Nanobody designs against a DUF1877 domain-containing protein from Mycobacteriaceae

Target sequence: MGVVHEYFVLDDDEQAEGLVGSFGDGVLGVEATTELVSLEALLLGLSPHWPATKELMDRPDHSVTVAADAEDPADVNVVVSKVADHTTALIADATPERLAAAMEPWSQTEEFAGYVSAVDLAEMMEQVLPLFKQAAAQGQHVYVRTSC

Starting nanobody, numbered sequentially along its chain: QVQLQESGGGLVQAGGSLRLSCAASGGTFAIRVTGWFRQAPGKEREFVAASNKRGDRTYYADSVRGRFTISRDNAKNTVYLEMNSLKPEDTAVYYCAAALTPKGSPTEPDFYAFWGQGTQVTVSS

The two are predicted to dock like this:
């Protein structure tokens, strides 16, 4: 089955562990480990392209796995990961002008393989950005449930 | 999340034409690729055609190239499959599918995350 990423705002990792068995829907969005990191790089004034993003991806709190539906990786169909709090804050604090300027260079990263336009990313961000703002404002966290 | 509904199937004589529609709702901003597959009784589901959201990348199975055209109306969140010069071998249930985070080839079913219920196309000789 194809891959889906859903974004949630929750109080802590214990609540997020429950997403493995939850039937509730999240907000559809990009892959947090390798696709969202390019936006983070752009907001930091860095190159959004691999391998320049490797330093961001190597940070110990980058997209940490919180839960999975199986211990054996070959059997995993659902993973829940945490977006780092500094990433959430960076995105939540970005001005509309900075976000708009990032959409085109973000869309041109190799991770999207030409399937995603700047318009698509802007539309996705209209749905996802409120979650980042809520998490930053309320002391909550952004989690991503990845299903395949 | 994403819901896909096919329509436009039916009975047609060989050499005839049909136009299938795939209407998407729910989370449509996240769809990156839409594809068409078909399945005849007792056979495996096979790839027919696919298009990215912009419409500038299209893919066709060799068996339908030149006869079928995929197109889209993004304002209506609808993808079309125009089928011309239909043959009895084209008889199948036609499914549309949507990929959100595509990995691999659009010709493989595992590329797609959401599927429609299917619409029957029957081509009589």
């Amino acid at each position: 089955m194809g891959v889906v990423h859903e974004y949630f705002v929750l109080d802590d990792d214990e609540q997020a562990e429950g997403l493995v068995g939850s039937f509730g829907d999240g907000v559809l969005g990009v892959e947090a480990t390798t696709e969202l990191v390019s936006l983070e790089a752009l907001l930091l004034g860095l190159s959004p392209h691999w391998p320049a993003t490797k330093e961001l991806m190597d940070r110990p709190d980058h997209s940490v796995t919180v839960a999975a539906d199986a211990e054996d990786p070959a059997d995993v169909n659902v993973v829940v990961s945490k977006v780092a709090d500094h990433t959430t804050a960076l995105i939540a604090d970005a001005t509309p002008e900075r976000l708009a300027a990032a959409m085109e260079p973000w869309s041109q990263t190799e991770e999207f393989a030409g399937y995603v336009s700047a318009v698509d990313l802007a539309e996705m961000m209209e749905q996802v950005l409120p979650l980042f703002k809520q998490a930053a404002a309320q002391g909550q966290h952004v989690y991503v449930r990845t299903s395949c | 999340q994403v819901q896909l509904q096919e329509s436009g199937g039916g009975l047609v004589q060989a050499g005839g034409s049909l136009r299938l529609s795939c209407a998407a709702s729910g989370g449509t901003f996240a769809i990156r690729v839409t594809g068409w597959f078909r399945q005849a009784p007792g056979k495996e589901r096979e790839f027919v055609a696919a298009s990215n959201k912009r419409g500038d990348r299209t893919y066709y199975a060799d068996s339908v190239r030149g006869r079928f055209t995929i197109s889209r109306d993004n304002a209506k969140n609808t993808v079309y499959l125009e089928m011309n010069s239909l043959k009895p071998e084209d008889t199948a249930v036609y499914y549309c599918a949507a990929a959100l985070t595509p990995k691999g080839s659009p010709t493989e079913p595992d590329f797609y995350a959401f599927w429609g219920q299917g619409t029957q196309v029957t081509v009589s000789s």

All structures and binding effects described here are computed rather than measured.

The mutation L100E, in the binder's CDR3, makes predicted binding much weaker. L100 rests against the target's V4 and L28, whereas the glutamate variant cannot be placed reliably. Burying a charge beside these hydrophobic residues is probably costly.

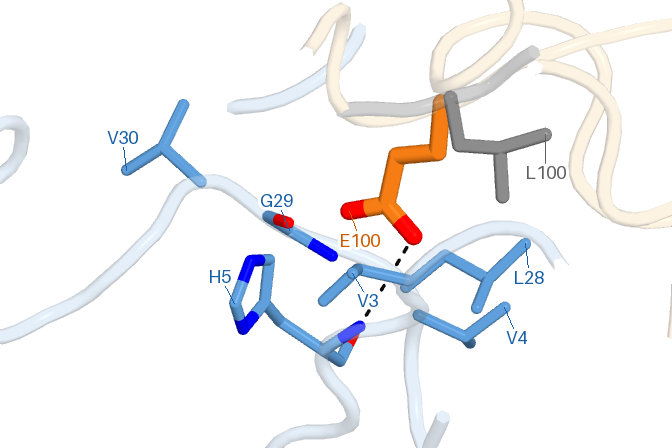
L100E near target V3, V4, H5 and L28, with the old side chain gray, the new one orange and target residues blue. In every panel, a dashed line is a polar contact in that particular model; the text goes by what most predictions agree on, which may be fewer bonds.

With G27D and R32K in CDR1 and P102R in CDR3, the modelled interaction gets far weaker. In the parent sequence, G27 grazes target L28, P102 lies against target Y115, and R32 forms a salt bridge with target E35 while touching F112, Y115 and V116. No dependable binding mode remains. Lysine keeps the charge but lacks arginine's flat guanidinium group, one of several possible causes.

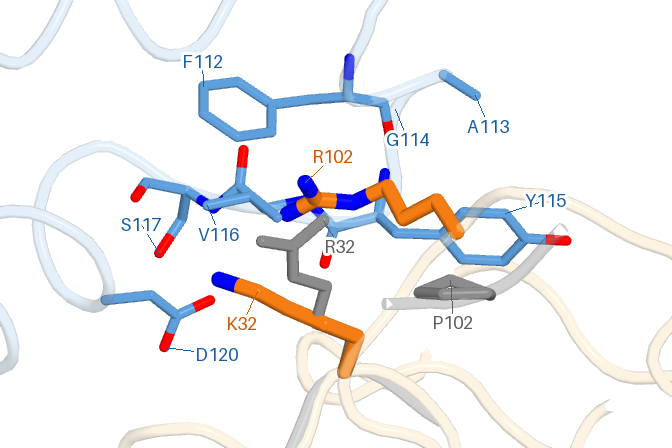
R32K and P102R overlaid on the parent pose, near target F112, Y115 and V116.

Combining G27P, A30L and A113S gives weaker predicted binding. P27 contacts target L28 more fully, L30 reaches beyond L28 to G29 and M124, and S113 keeps its contact with target G2 while adding a hydrogen bond to the V3 backbone. However, binder Q1 loses its hydrogen bonds to target E6 and G26 and its contact with L28, which may outweigh the gains.

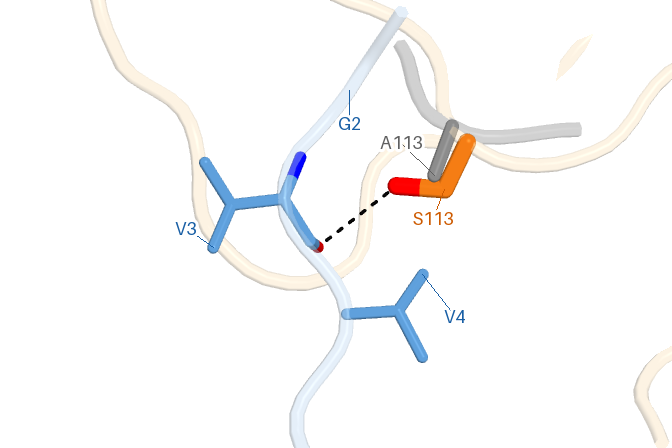
A113S beside target G2, V3 and V4.

K53R and R57S in CDR2, together with D110E in CDR3, leave predicted binding essentially unchanged. R53 extends the salt bridging from target D120 to E123, while S57 gives up a hydrogen bond to the target's A113 backbone. E110 preserves the main-chain hydrogen bond with target G2, and binder R32 loses contact with target Y115. Gains and losses may cancel, so the parent sequence stays.

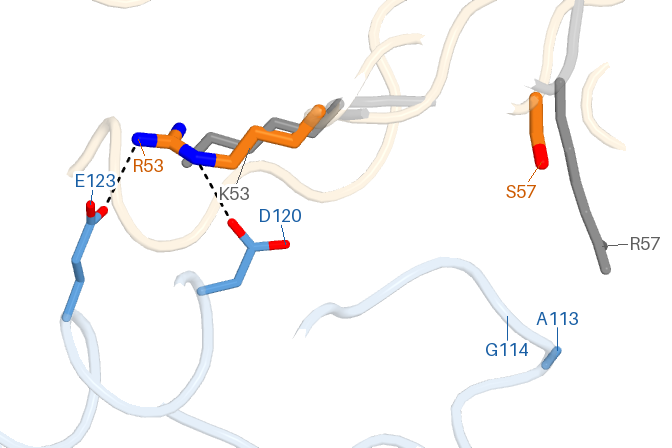
K53R and R57S with target A113, G114, D120 and E123.

Predicted binding is much weaker with P102F alone. Proline sits against target Y115, but the phenylalanine design finds no convincing placement. The larger ring may not fit, or CDR3 may need proline's backbone constraint.

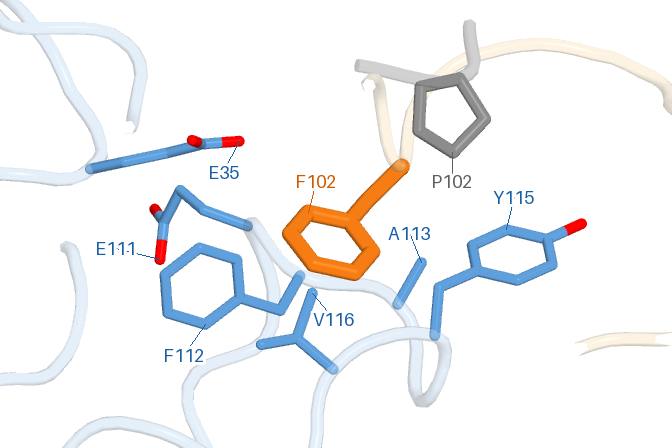
P102F overlaid on the parent pose, near target E35, F112 and Y115.

The next design carries F29M, R32H and F114Y, and the modelled interaction weakens sharply. In the parent, F29 lies against target L28, M124 and Q127, and F114 against target V4. The variant's position is uncertain. Histidine is short and mostly neutral, a poor substitute for R32 opposite target E35, but any of the mutations could be responsible.

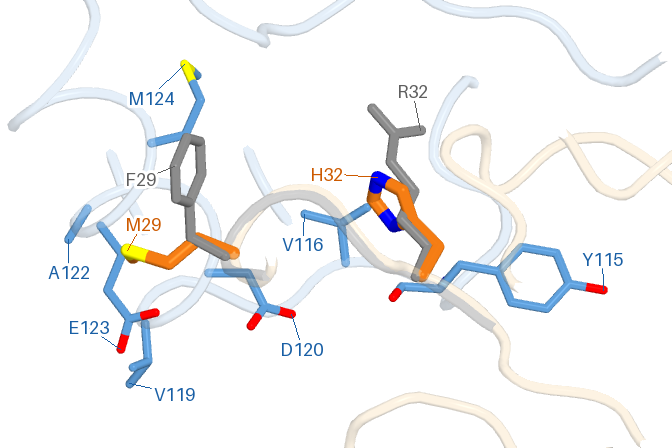
R32H and F29M overlaid on the parent pose, near target Y115, V116, D120 and M124.

G27R on its own leaves predicted binding far weaker, without a reliable bound arrangement. Glycine only brushes target L28, so lost contacts explain little. CDR1 may need glycine's flexibility or small size here.

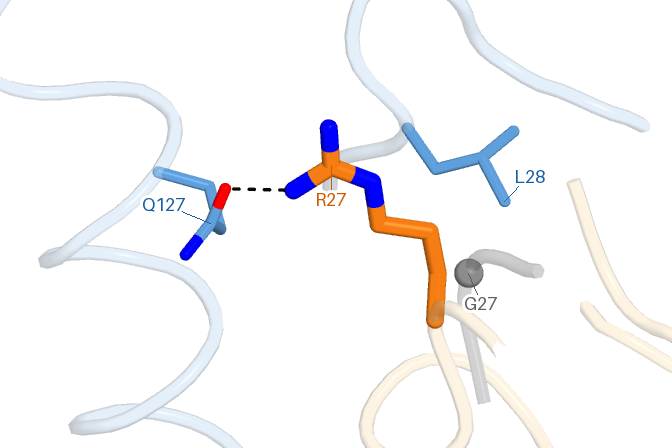
G27R beside target L28 and Q127.

Under K53I, P102T and D110S, the modelled interaction gets much weaker and the binder has no clear placement. Isoleucine cannot make K53's salt bridge with target D120, and threonine replaces the proline that meets target Y115. Serine could in principle keep D110's backbone bond to target G2. Their separate effects are unresolved.

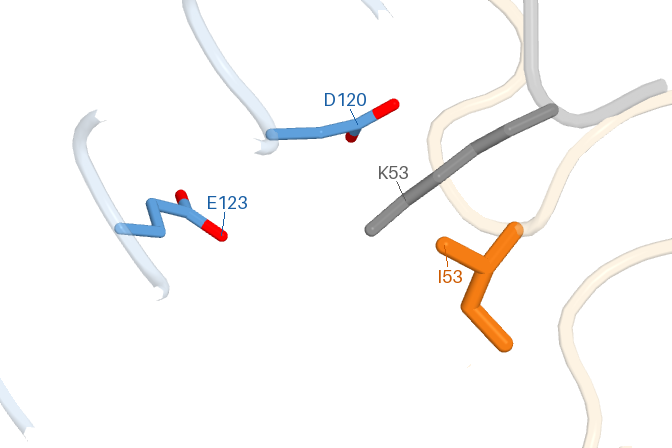
K53I opposite target D120 and E123.

Predicted binding holds about level with R54T in CDR2. Both side chains only skim target S117, suggesting that this position contributes little. Binder R32 again loses its contact with target Y115, and the mutation is not carried forward.

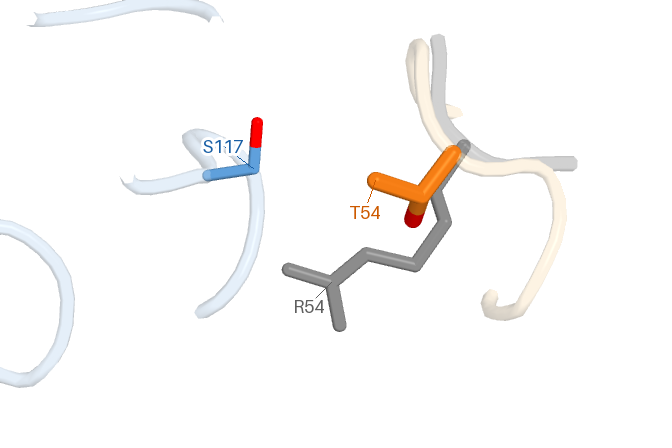
R54T beside target S117.

R54S, L100A and T101H together make predicted binding considerably weaker. H101 keeps threonine's contacts with target V3 and H5, adds E31, and hydrogen-bonds to H5. But A100 loses target V4 and L28 and just grazes V3, S54 drifts from target S117, and binder Q1 loses target E6 and L28. Reduced hydrophobic bulk at 100 is a plausible cause, though not isolated.

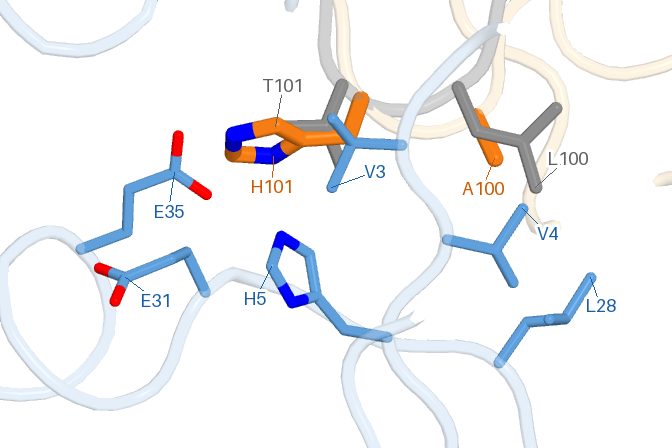
T101H and L100A among target V3, V4, H5, L28 and E31.

A design with R32F, F111L and A113I shows far weaker predicted binding and no trustworthy pose. Phenylalanine cannot form R32's salt bridge with target E35. In CDR3, F111 lightly touches target G2 and Y115, while A113 sits against G2, where isoleucine might be crowded. The loss may have several sources.

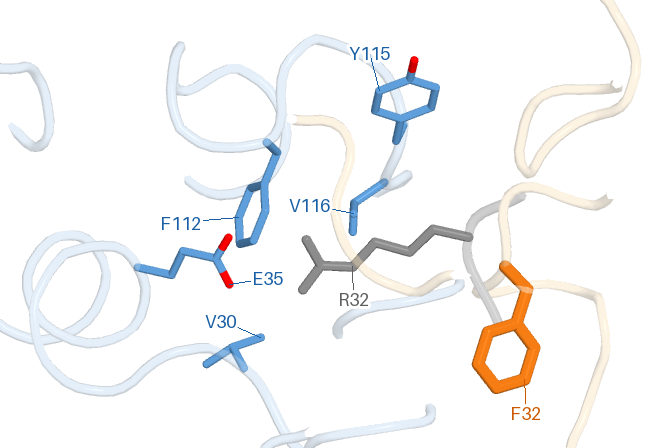
R32F overlaid on the parent pose, near target E35, F112, Y115 and V116.

With L100I, the modelled interaction gets stronger. Isoleucine keeps target V4 but releases L28. Neighbouring T101 trades packing against target V3 for hydrogen bonds to its backbone, and binder K53 gains a salt bridge with target E123, although R32 loses target Y115. Beta-branched isoleucine favors an extended backbone, which may align CDR3 with the target's N-terminus. This design becomes the parent sequence.

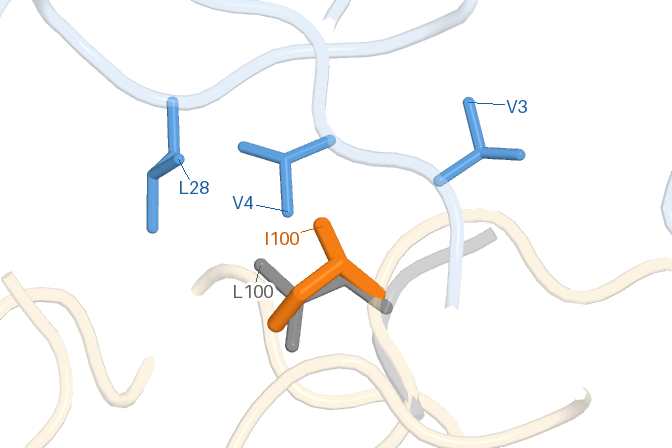
L100I beside target V3, V4 and L28.

On this parent, F29L makes predicted binding much weaker. Phenylalanine spans target L28, M124 and Q127, whereas the leucine variant cannot be positioned with confidence. Hydrophobicity alone seems insufficient, and the broad aromatic ring may be needed.

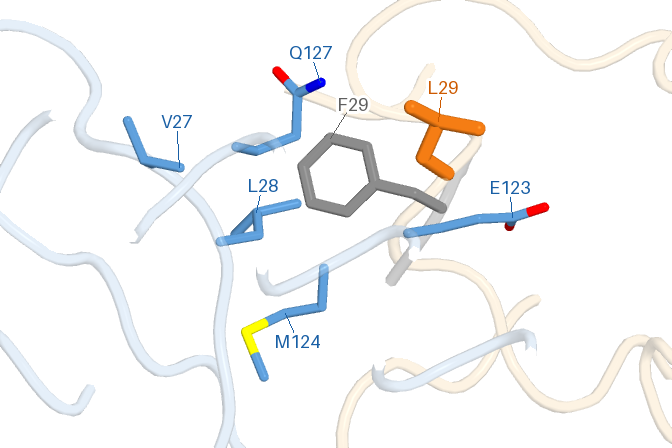
F29L near target L28, M124 and Q127.

The modelled interaction is far weaker for R57L, P102A and D110Y, with no settled binding mode. In the parent, R57 hydrogen-bonds to the target's A113 backbone and touches G114, P102 meets target Y115, and D110 bonds to the backbone of target M1 and G2. Losing proline again is a plausible cause, as is the bulky tyrosine.

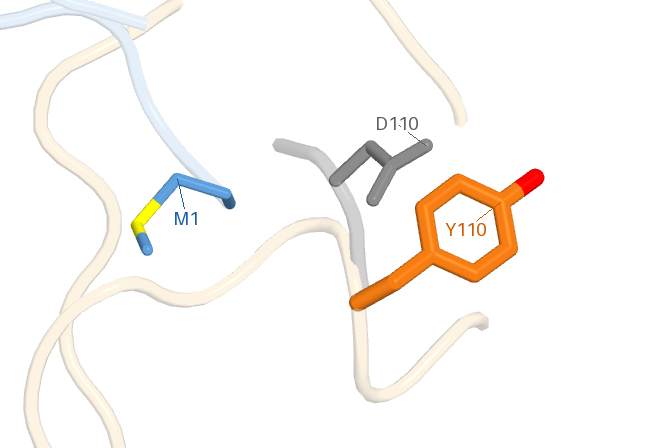
D110Y beside target M1.

V33L in CDR1, with N52S and R57L in CDR2, gives stronger predicted binding. L33 keeps valine's contact with target Y115, while the smaller S52 largely withdraws from it. L57 exchanges arginine's contacts with target A113 and G114 for one with Y115. Nonpolar packing around this ring may explain the gain, though no mutation can be credited alone. R57L is evidently tolerated in this setting, and all three are kept.

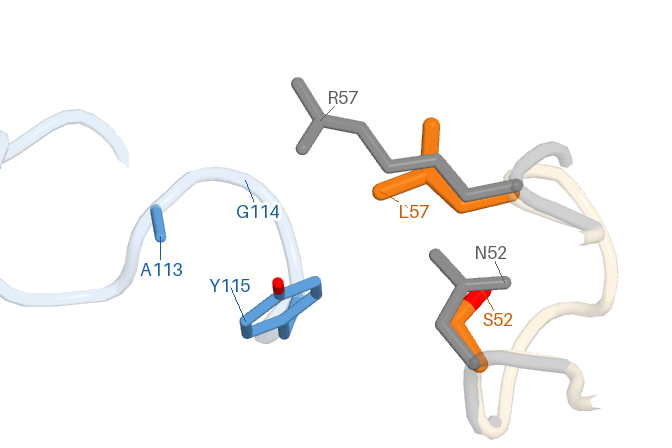
R57L and N52S near target A113, G114 and Y115.

The best design overall carries V33L, N52S, R57L and L100I. Its predicted binding is stronger than the starting nanobody's, and the modelled interface is moderately confident.

Final sequence: QVQLQESGGGLVQAGGSLRLSCAASGGTFAIRLTGWFRQAPGKEREFVAASSKRGDLTYYADSVRGRFTISRDNAKNTVYLEMNSLKPEDTAVYYCAAAITPKGSPTEPDFYAFWGQGTQVTVSS

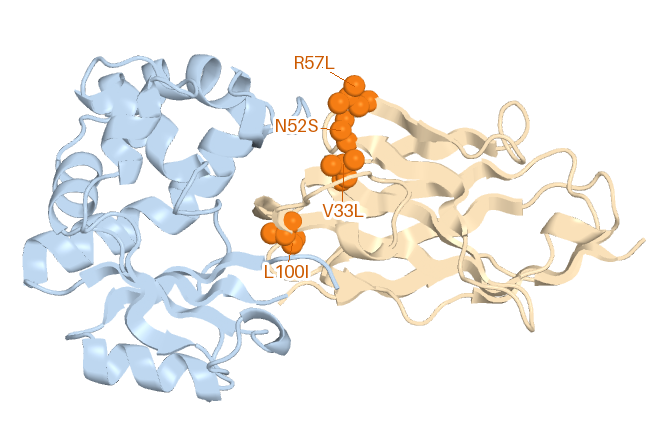
The final complex, with the target pale blue, the binder pale orange and side chains differing from the start as orange spheres.

The predictions favor a binder that pairs with the target's N-terminal backbone through T101, D110 and Y112, with hydrophobic I100 and F114 against target V4. At 100, isoleucine is preferred to leucine, and glutamate is best avoided. Target Y115 appears to suit a nonpolar surround of binder L33, L57, P102 and F111, while target L28, M124 and Q127 favor phenylalanine at 29.

The models also favor keeping binder R32 opposite target E35, a positive residue at 53 near target D120 and E123, and Q1's bond to target E6, although these are only tested in combination or inferred from contacts. Position 54 tolerates threonine. Avoid arginine at 27, leucine at 29 and phenylalanine at 102, each of which alone sharply weakens predicted binding.